# A minibinder against a DUF262 domain-containing protein

The starting design was a 72-residue helical minibinder modelled against a DUF262 domain-containing protein from Cyanophyceae. All structures and binding effects described here were computed, and only experiments could confirm them.

Target sequence: MMMIDVEAEIREQRKLVDYRTVEYSLEQLKQRLNQEPTITWDKKRQSKFIESLLLGIPIQPITAINNDDNLEIIDGKQRVFTVLEFINNKLILQNLEVLKKLNGFNFSDLVPSRKNELLKTNLRVIEISPQSDMSFWR

Starting binder sequence: SWFDDDIEEEDLESPDGRRFVYRLRLFQRALQRVEEDPDAANDPEAQRELEELFRAFIAAMRRYRREQRARQ

Here is the predicted structure of the unmutated complex.
């Protein structure tokens, strides 16, 4: 029996797992999201979330459905869209109460080491299998 | 903080939306406990509870998504 056959079986069985927690980089999330962002947070709330990221405060996992070539976020849309908007220079920070010196700045204004740290941020994602409601669950 | 959650106010406007959010939060908390506590990860009762909460969450999610499509 070739190990290639074992690897194929592992891949097929992983598709049947109902859910698992996976770490995604911001770049992986950006590539997996097909929908246009719908921003419902105002700029102040978006800015406070970015402040939390810069301070290293833990973020609750994102919950998303893995639909083949994309992810459909069902909880955490505003968190993901806010950080993506910020790294794309579409958010100017305002009303920060801790990092007050960053008010009026965007992502490109950060020093390179801070920008790199944000770009390398991993978000924990509870990834739901699209087959989770099928009768095949064990 | 609970306020770093981004629950949409729209989701809280209907009973199906409120049920979806409630079940989602129960499942998320149960999964977090299992992931953070090795004793819970090996406890069959905790695993049965987690599976039950997941199925209830999925059922609530599907009902709510059907409601959302019907309003489109």
């Amino acid at each position: 029996m070739m190990m290639i056959d074992v690897e194929a079986e592992i891949r097929e069985q992983r598709k049947l797992v109902d859910y698992r927690t996976v770490e995604y980089s911001l770049e992986q999330l950006k590539q997996r999201l097909n929908q246009e962002p719908t921003i419902t947070w105002d700029k102040k709330r978006q800015s406070k979330f970015i402040e939390s990221l810069l301070l290293g405060i833990p973020i609750q996992p994102i919950t998303a459905i893995n639909n083949d070539d994309n992810l459909e976020i069902i909880d955490g849309k505003q968190r993901v869209f806010t950080v993506l908007e910020f790294i794309n220079n579409k958010l100017i920070l305002q009303n920060l109460e801790v990092l007050k010196k960053l008010n009026g700045f965007n992502f490109s204004d950060l020093v390179p080491s801070r920008k790199n740290e944000l770009l390398k941020t991993n978000l924990r994602v509870i990834e739901i299998s699209p087959q989770s409601d099928m009768s095949f669950w064990r | 903080s609970w306020f770093d959650d981004d629950i949409e106010e729209e989701d809280l406007e209907s009973p199906d939306g409120r049920r979806f959010v409630y079940r989602l939060r129960l499942f998320q908390r149960a999964l977090q406990r299992v992931e953070e506590d090795p004793d819970a990860a090996n406890d069959p009762e905790a695993q049965r509870e987690l599976e039950e909460l997941f199925r209830a969450f999925i059922a609530a999610m599907r009902r709510y998504r059907r409601e959302q499509r019907a309003r489109q």

The binder gripped the target with its N-terminal loop and two helices. In the loop, D6 formed a salt bridge with target R79 and hydrogen bonds to the backbone of target G76, Q78 and R79. Helix 2 laid F27 and L31 against target strand residues Y19 and I126, while its R25 and Q28 engaged target D75. Helix 4 added F54, F57 and M61 across target Y19, I128, I74 and I65.

Each trial mutated the best design so far, called the parent sequence, and was compared with it.

## Trial 1: E8R and R25K

The computed effect of E8R with R25K was strongly negative for binding. In the parent, loop residue E8 hydrogen-bonded to target T40 and Q78, and R25 formed a salt bridge with target D75. The variant could not be placed reliably. Arginine cannot accept hydrogen bonds as glutamate does, and lysine keeps the charge of arginine without its forked geometry, so either mutation could have been responsible. Both were dropped.

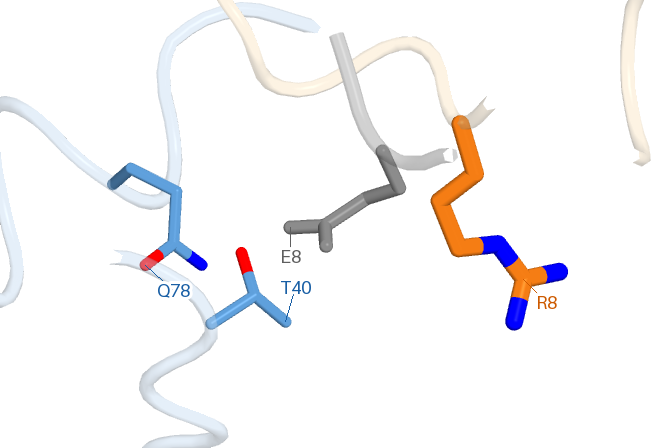
E8R beside target T40 and Q78, with the old side chain gray, the new one orange and target residues blue. Only one of the repeated predictions is pictured each time, with dashes for its possible hydrogen bonds; the text counts only contacts that most of the models share.

## Trial 2: L31K

L31K was predicted to make a much looser binder than the parent sequence. The leucine in helix 2 had rested on target Y19 and I126, and with lysine no dependable binding mode emerged. A charged amine was probably costly to hold against this aromatic and aliphatic surface. Leucine stayed.

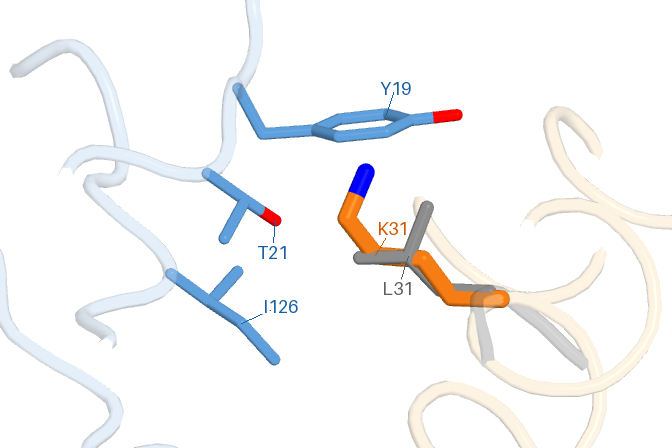
L31K laid onto the parent's pose, with target Y19, T21 and I126.

## Trial 3: D4F and E51R

In the model, D4F with E51R seemed to favor complex formation, and the pair entered the parent sequence. Binder D4 had only grazed target Q60, whereas F4 settled against target W41, F49 and S52 and the long side chains of R45, K48 and R79. Position 51, in helix 4, made no consistent contact before or after, and binder R62 lost its salt bridge to target D133. The new ring packing was the visible explanation, but neither mutation was tested alone.

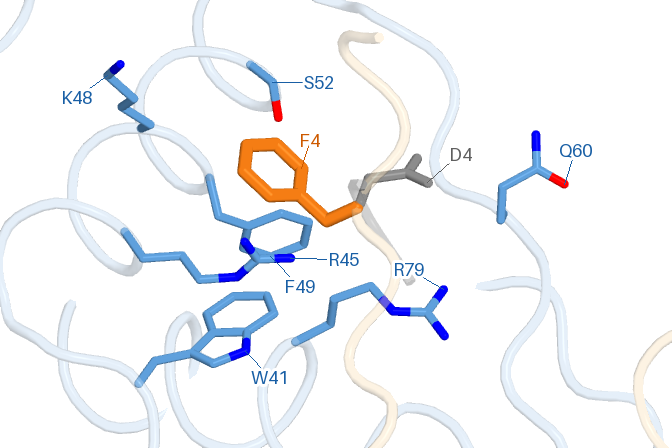
D4F among target W41, R45, K48, F49, S52, Q60 and R79.

## Trial 4: F4L and F54I

F4L and F54I together were computed to be negative for binding. Binder L4 retained only a glancing contact with target W41. In helix 4, I54 still reached target Y19 and I128 but traded D18 for V17. The binder shifted: its F20 moved against target I74, while D6 slid toward target D75 and K77 and lost its hold on W41 and R79. The smaller side chains may have seated the binder less well, though their effects could not be separated. Both phenylalanines stayed.

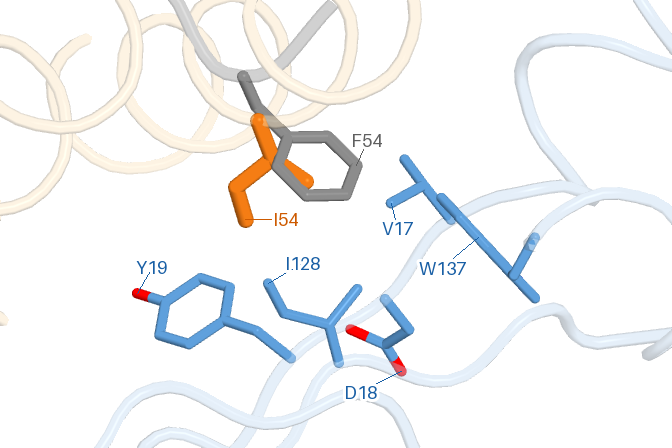
F54I with target V17, D18, Y19, I128 and W137.

## Trial 5: F3P

F3P was expected to loosen binding greatly and was discarded. Binder F3 had leaned on target Q60, and the proline variant had no trustworthy placement. Besides removing the ring, proline restricts the backbone and lacks an amide hydrogen, which may have disturbed the loop that presented F4 and D6.

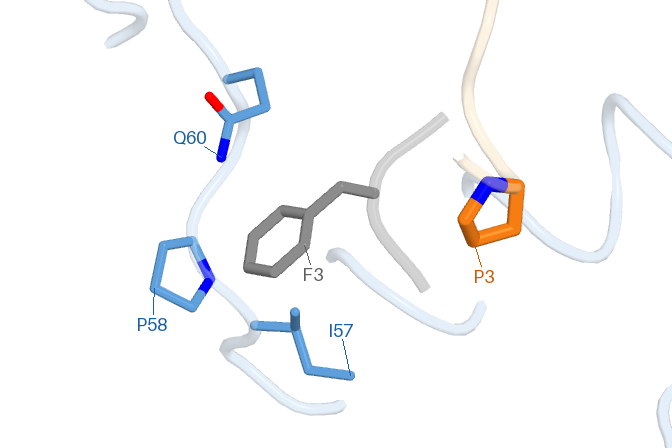
F3P overlaid on the parent's pose, near target I57, P58 and Q60.

## Trial 6: E35Y

E35Y appeared in the prediction to strongly disfavor complex formation and was not kept. The glutamate in helix 2 had made a hydrogen bond to target T21 and a salt bridge to target R124; tyrosine merely lay against both. Farther away, binder F4 lost target W41 and K48, and D6 also lost W41. The bulky ring may have nudged the binder enough to unseat its loop.

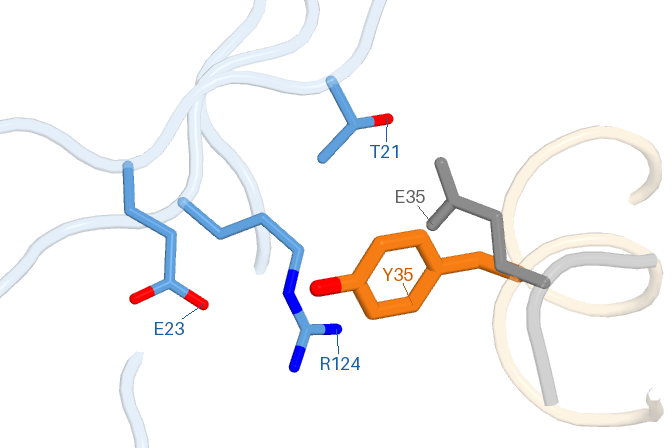
E35Y beside target T21, E23 and R124.

## Trial 7: F4E

The computed effect of F4E was roughly flat, so the parent kept phenylalanine. Glutamate gave up most of the ring's packing but lay along target R45 and formed a salt bridge with it, while binder F3 picked up target S52. This site mixed aromatic and basic residues, and a charge pair apparently could compensate for the lost packing.

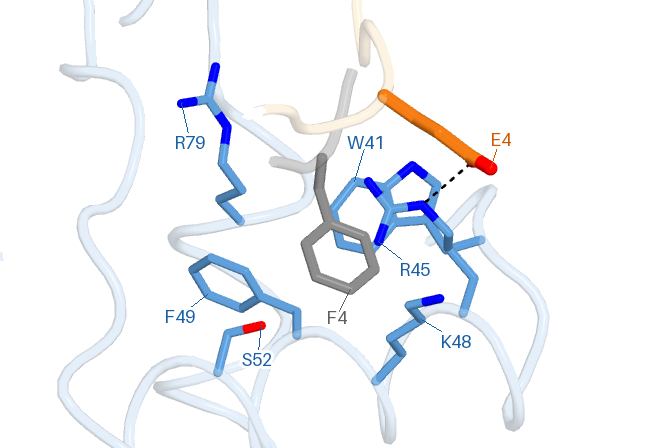
F4E among target W41, R45, K48, F49, S52 and R79.

## Trial 8: E35N

E35N was predicted to leave the binder neither tighter nor looser, and was not adopted. Asparagine scarcely reached target T21 and R124, so the glutamate's hydrogen bond and salt bridge seemed dispensable. This suggested that the trouble with E35Y had come from the added ring rather than the missing charge.

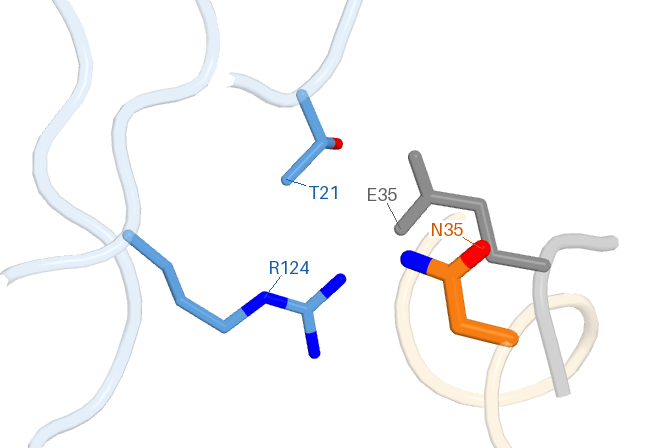
E35N near target T21 and R124.

## Trial 9: F57Y

In the model, F57Y seemed to weigh heavily against complex formation. Binder F57 in helix 4 had packed against target I74 and I128, and the tyrosine variant found no convincing pose. The only addition was a hydroxyl, which probably lacked room or a hydrogen-bonding partner beside the isoleucines. Phenylalanine stayed.

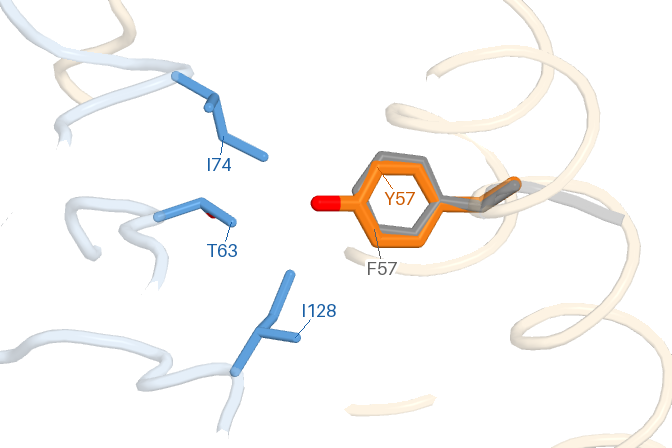
F57Y laid onto the parent's pose, with target T63, I74 and I128.

## Trial 10: F54Q

F54Q was computed to be sharply negative for binding and was dropped. The binder's ring had covered target D18, Y19 and I128; with glutamine, the complex could not be modelled with confidence. A flexible polar amide was likely a poor substitute on this largely hydrophobic stretch of strand.

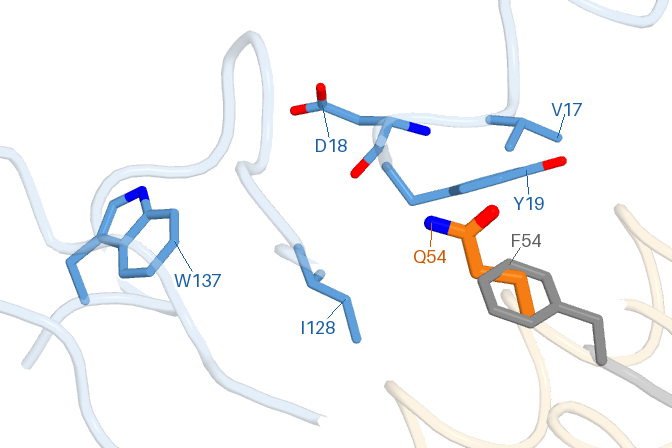
F54Q with target V17, D18, Y19, I128 and W137.

## Trial 11: F20E and Q28L

F20E with Q28L likely made a far looser binder, according to the prediction, and neither was kept. In helix 2, F20 had only brushed target I74, while Q28 had hydrogen-bonded to target T63 and D75. No reliable pose remained. Leucine cannot make those bonds, and glutamate would bring charge near a hydrophobic residue, so either mutation could have contributed.

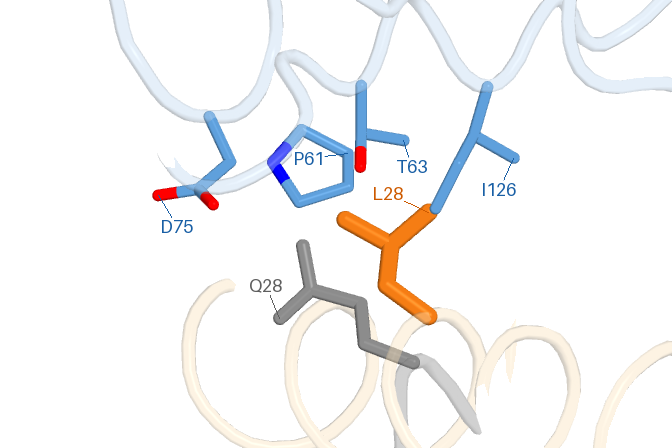
Q28L overlaid on the parent's pose, with target P61, T63, D75 and I126.

## Trial 12: R25E

R25E appeared to strongly disfavor the modelled complex and was set aside. It removed the binder's salt bridge to target D75 and left the pose uncertain. The new carboxylate would probably repel D75, which already had binder D6 close by.

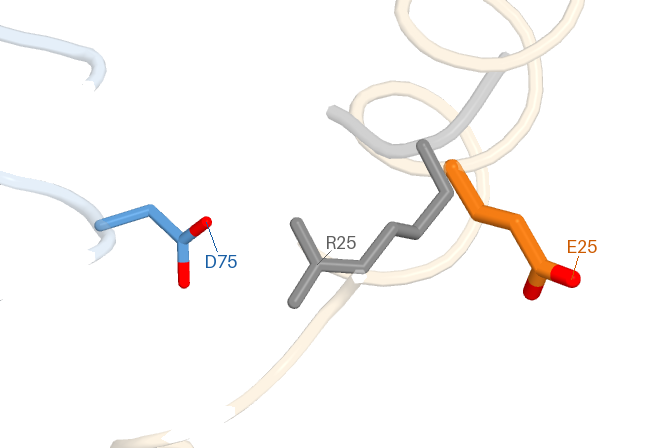
R25E with target D75.

## Trial 13: D5N

D5N was computed to be about flat for binding, and aspartate stayed. Either residue at this loop position made a backbone hydrogen bond with target R45, consistent with the side-chain charge mattering little. Binder W2 gained a contact with target K48 without evident benefit.

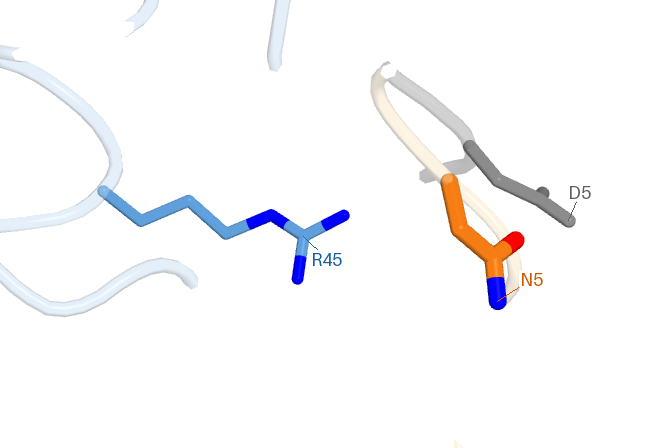
D5N beside target R45.

## Trial 14: R62I

R62I was predicted to make a tighter binder and joined the parent sequence. The arginine in helix 4 had hardly touched target S135, whereas isoleucine packed against target Q13, F136 and W137. Binder R55 also gained target R14, and I58 gained R14 and V17, although L50 left target Y19 and F54 left target I128. A compact hydrophobic side chain seemed to suit the aromatic pair and draw this helix toward the target's N-terminal helix.

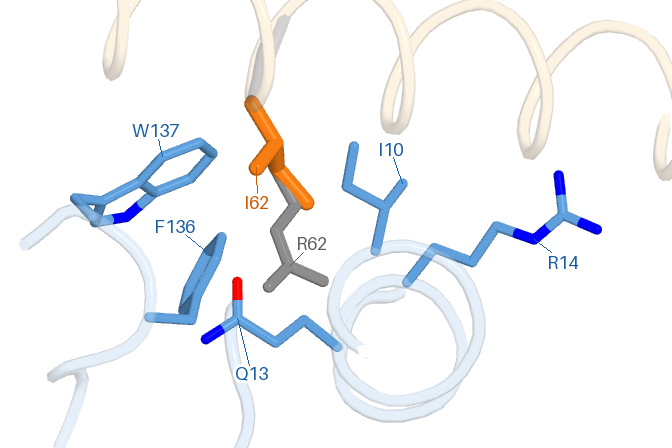
R62I with target I10, Q13, R14, F136 and W137, the old binder laid onto the new pose.

## Trial 15: L31A and F57L

L31A with F57L seemed to greatly disfavor complex formation in the model. Binder A31 lost target Y19 and only skimmed I126, and L57 no longer held target I74 or I128. Binder E35, L50 and F54 gained packing on target T21, Y19 and I128, respectively, but F4 lost target W41, K48 and F49. Shrinking both side chains probably left the central interface underfilled, with the share of each unknown. Neither was carried forward.

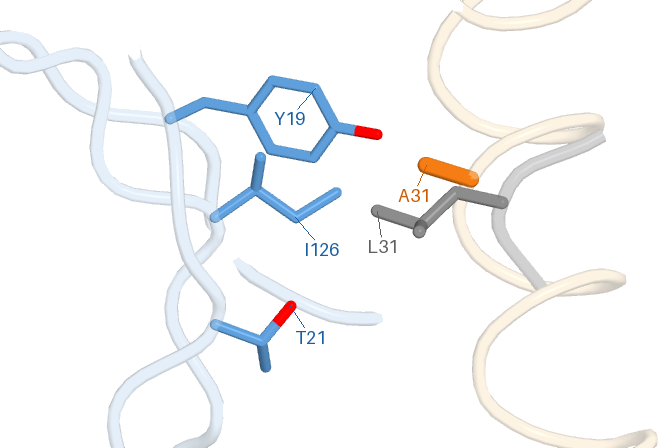
L31A with target Y19, T21 and I126.

## Trial 16: L31N and R65E

The computed outcome of L31N with R65E was strongly negative for binding, and both were dropped. Binder L31 had covered target Y19 and I126, while R65 in helix 4 had paired with target E72 and lain against W137. The variant had no credible placement. Either a polar amide on the hydrophobic patch or an acid facing E72 could have accounted for this.

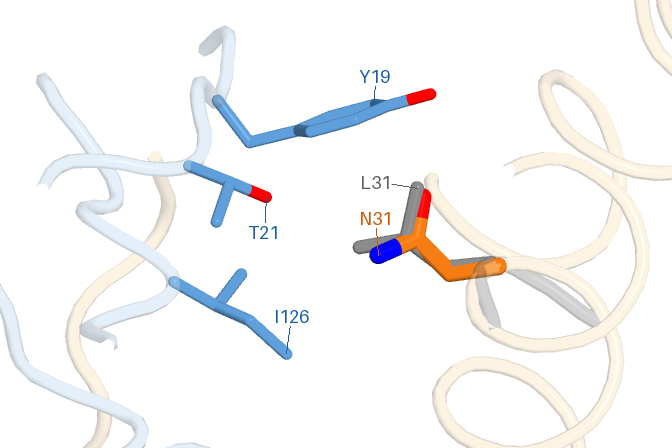
L31N laid onto the parent's pose, with target Y19, T21 and I126.

## Trial 17: Y22R

Y22R was expected to make the binder tighter than the parent sequence, and it was kept. Neither tyrosine nor arginine at this helix 2 position made a lasting contact with the target, so the contacts did not explain the gain.

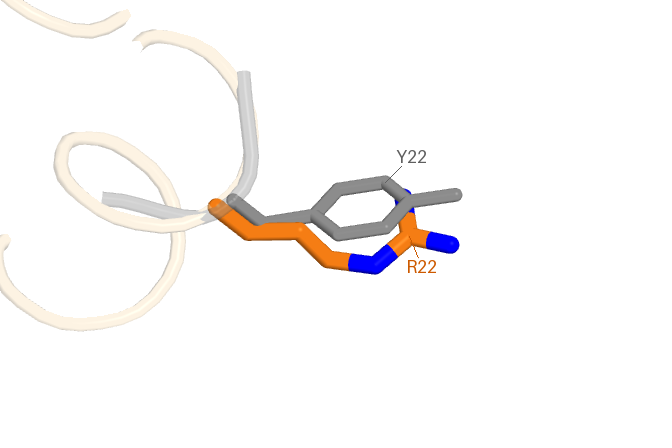
Y22R, with no target residue close enough to be drawn.

## The final design and what the target wants

The best design carried D4F, Y22R, E51R and R62I. It was predicted to bind far better than the starting design, with a confidently modelled interface.

Final binder sequence: SWFFDDIEEEDLESPDGRRFVRRLRLFQRALQRVEEDPDAANDPEAQRELRELFRAFIAAMIRYRREQRARQ

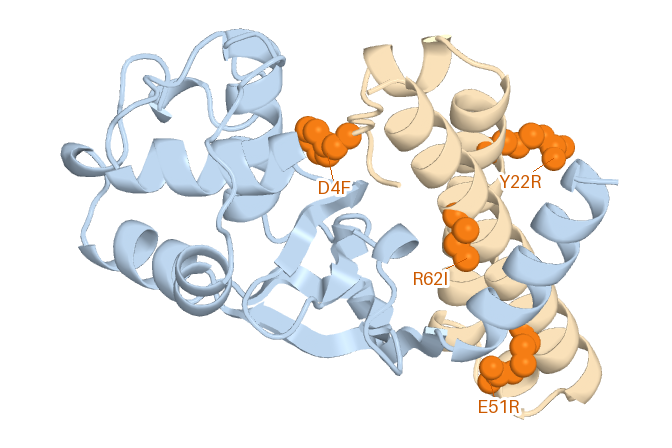
The final complex, with the target pale blue, the binder pale orange and side chains that differ from the start as orange spheres.

The predictions favored a well-filled hydrophobic center: binder L31, alongside F27, on target Y19 and I126; F54 on target V17 and Y19; and F57 on target I74 and I128. Lysine at 31, glutamine at 54 and even tyrosine at 57 were strongly disfavored, and smaller side chains there fared poorly in combinations. A hydrophobic residue at binder position 62 extended this surface to target F136 and W137.

Around that center, the models favored keeping binder R25 opposite target D75 and avoiding an acid there. Binder Q28 on target T63 and D75, and R65 on target E72, looked worth preserving, though they were changed only in pairs. The final model also paired binder R63 with target E7 and R66 with target E9, contacts that no trial tested.

In the binder's loop, D6 held target R79 and the neighboring backbone, and was never mutated. Position 4 was predicted to do about equally well with a ring against target W41 and F49 or a glutamate reaching target R45. Positions 5 and 35 tolerated asparagine, but the predictions argued against proline at 3 and a bulky ring at 35.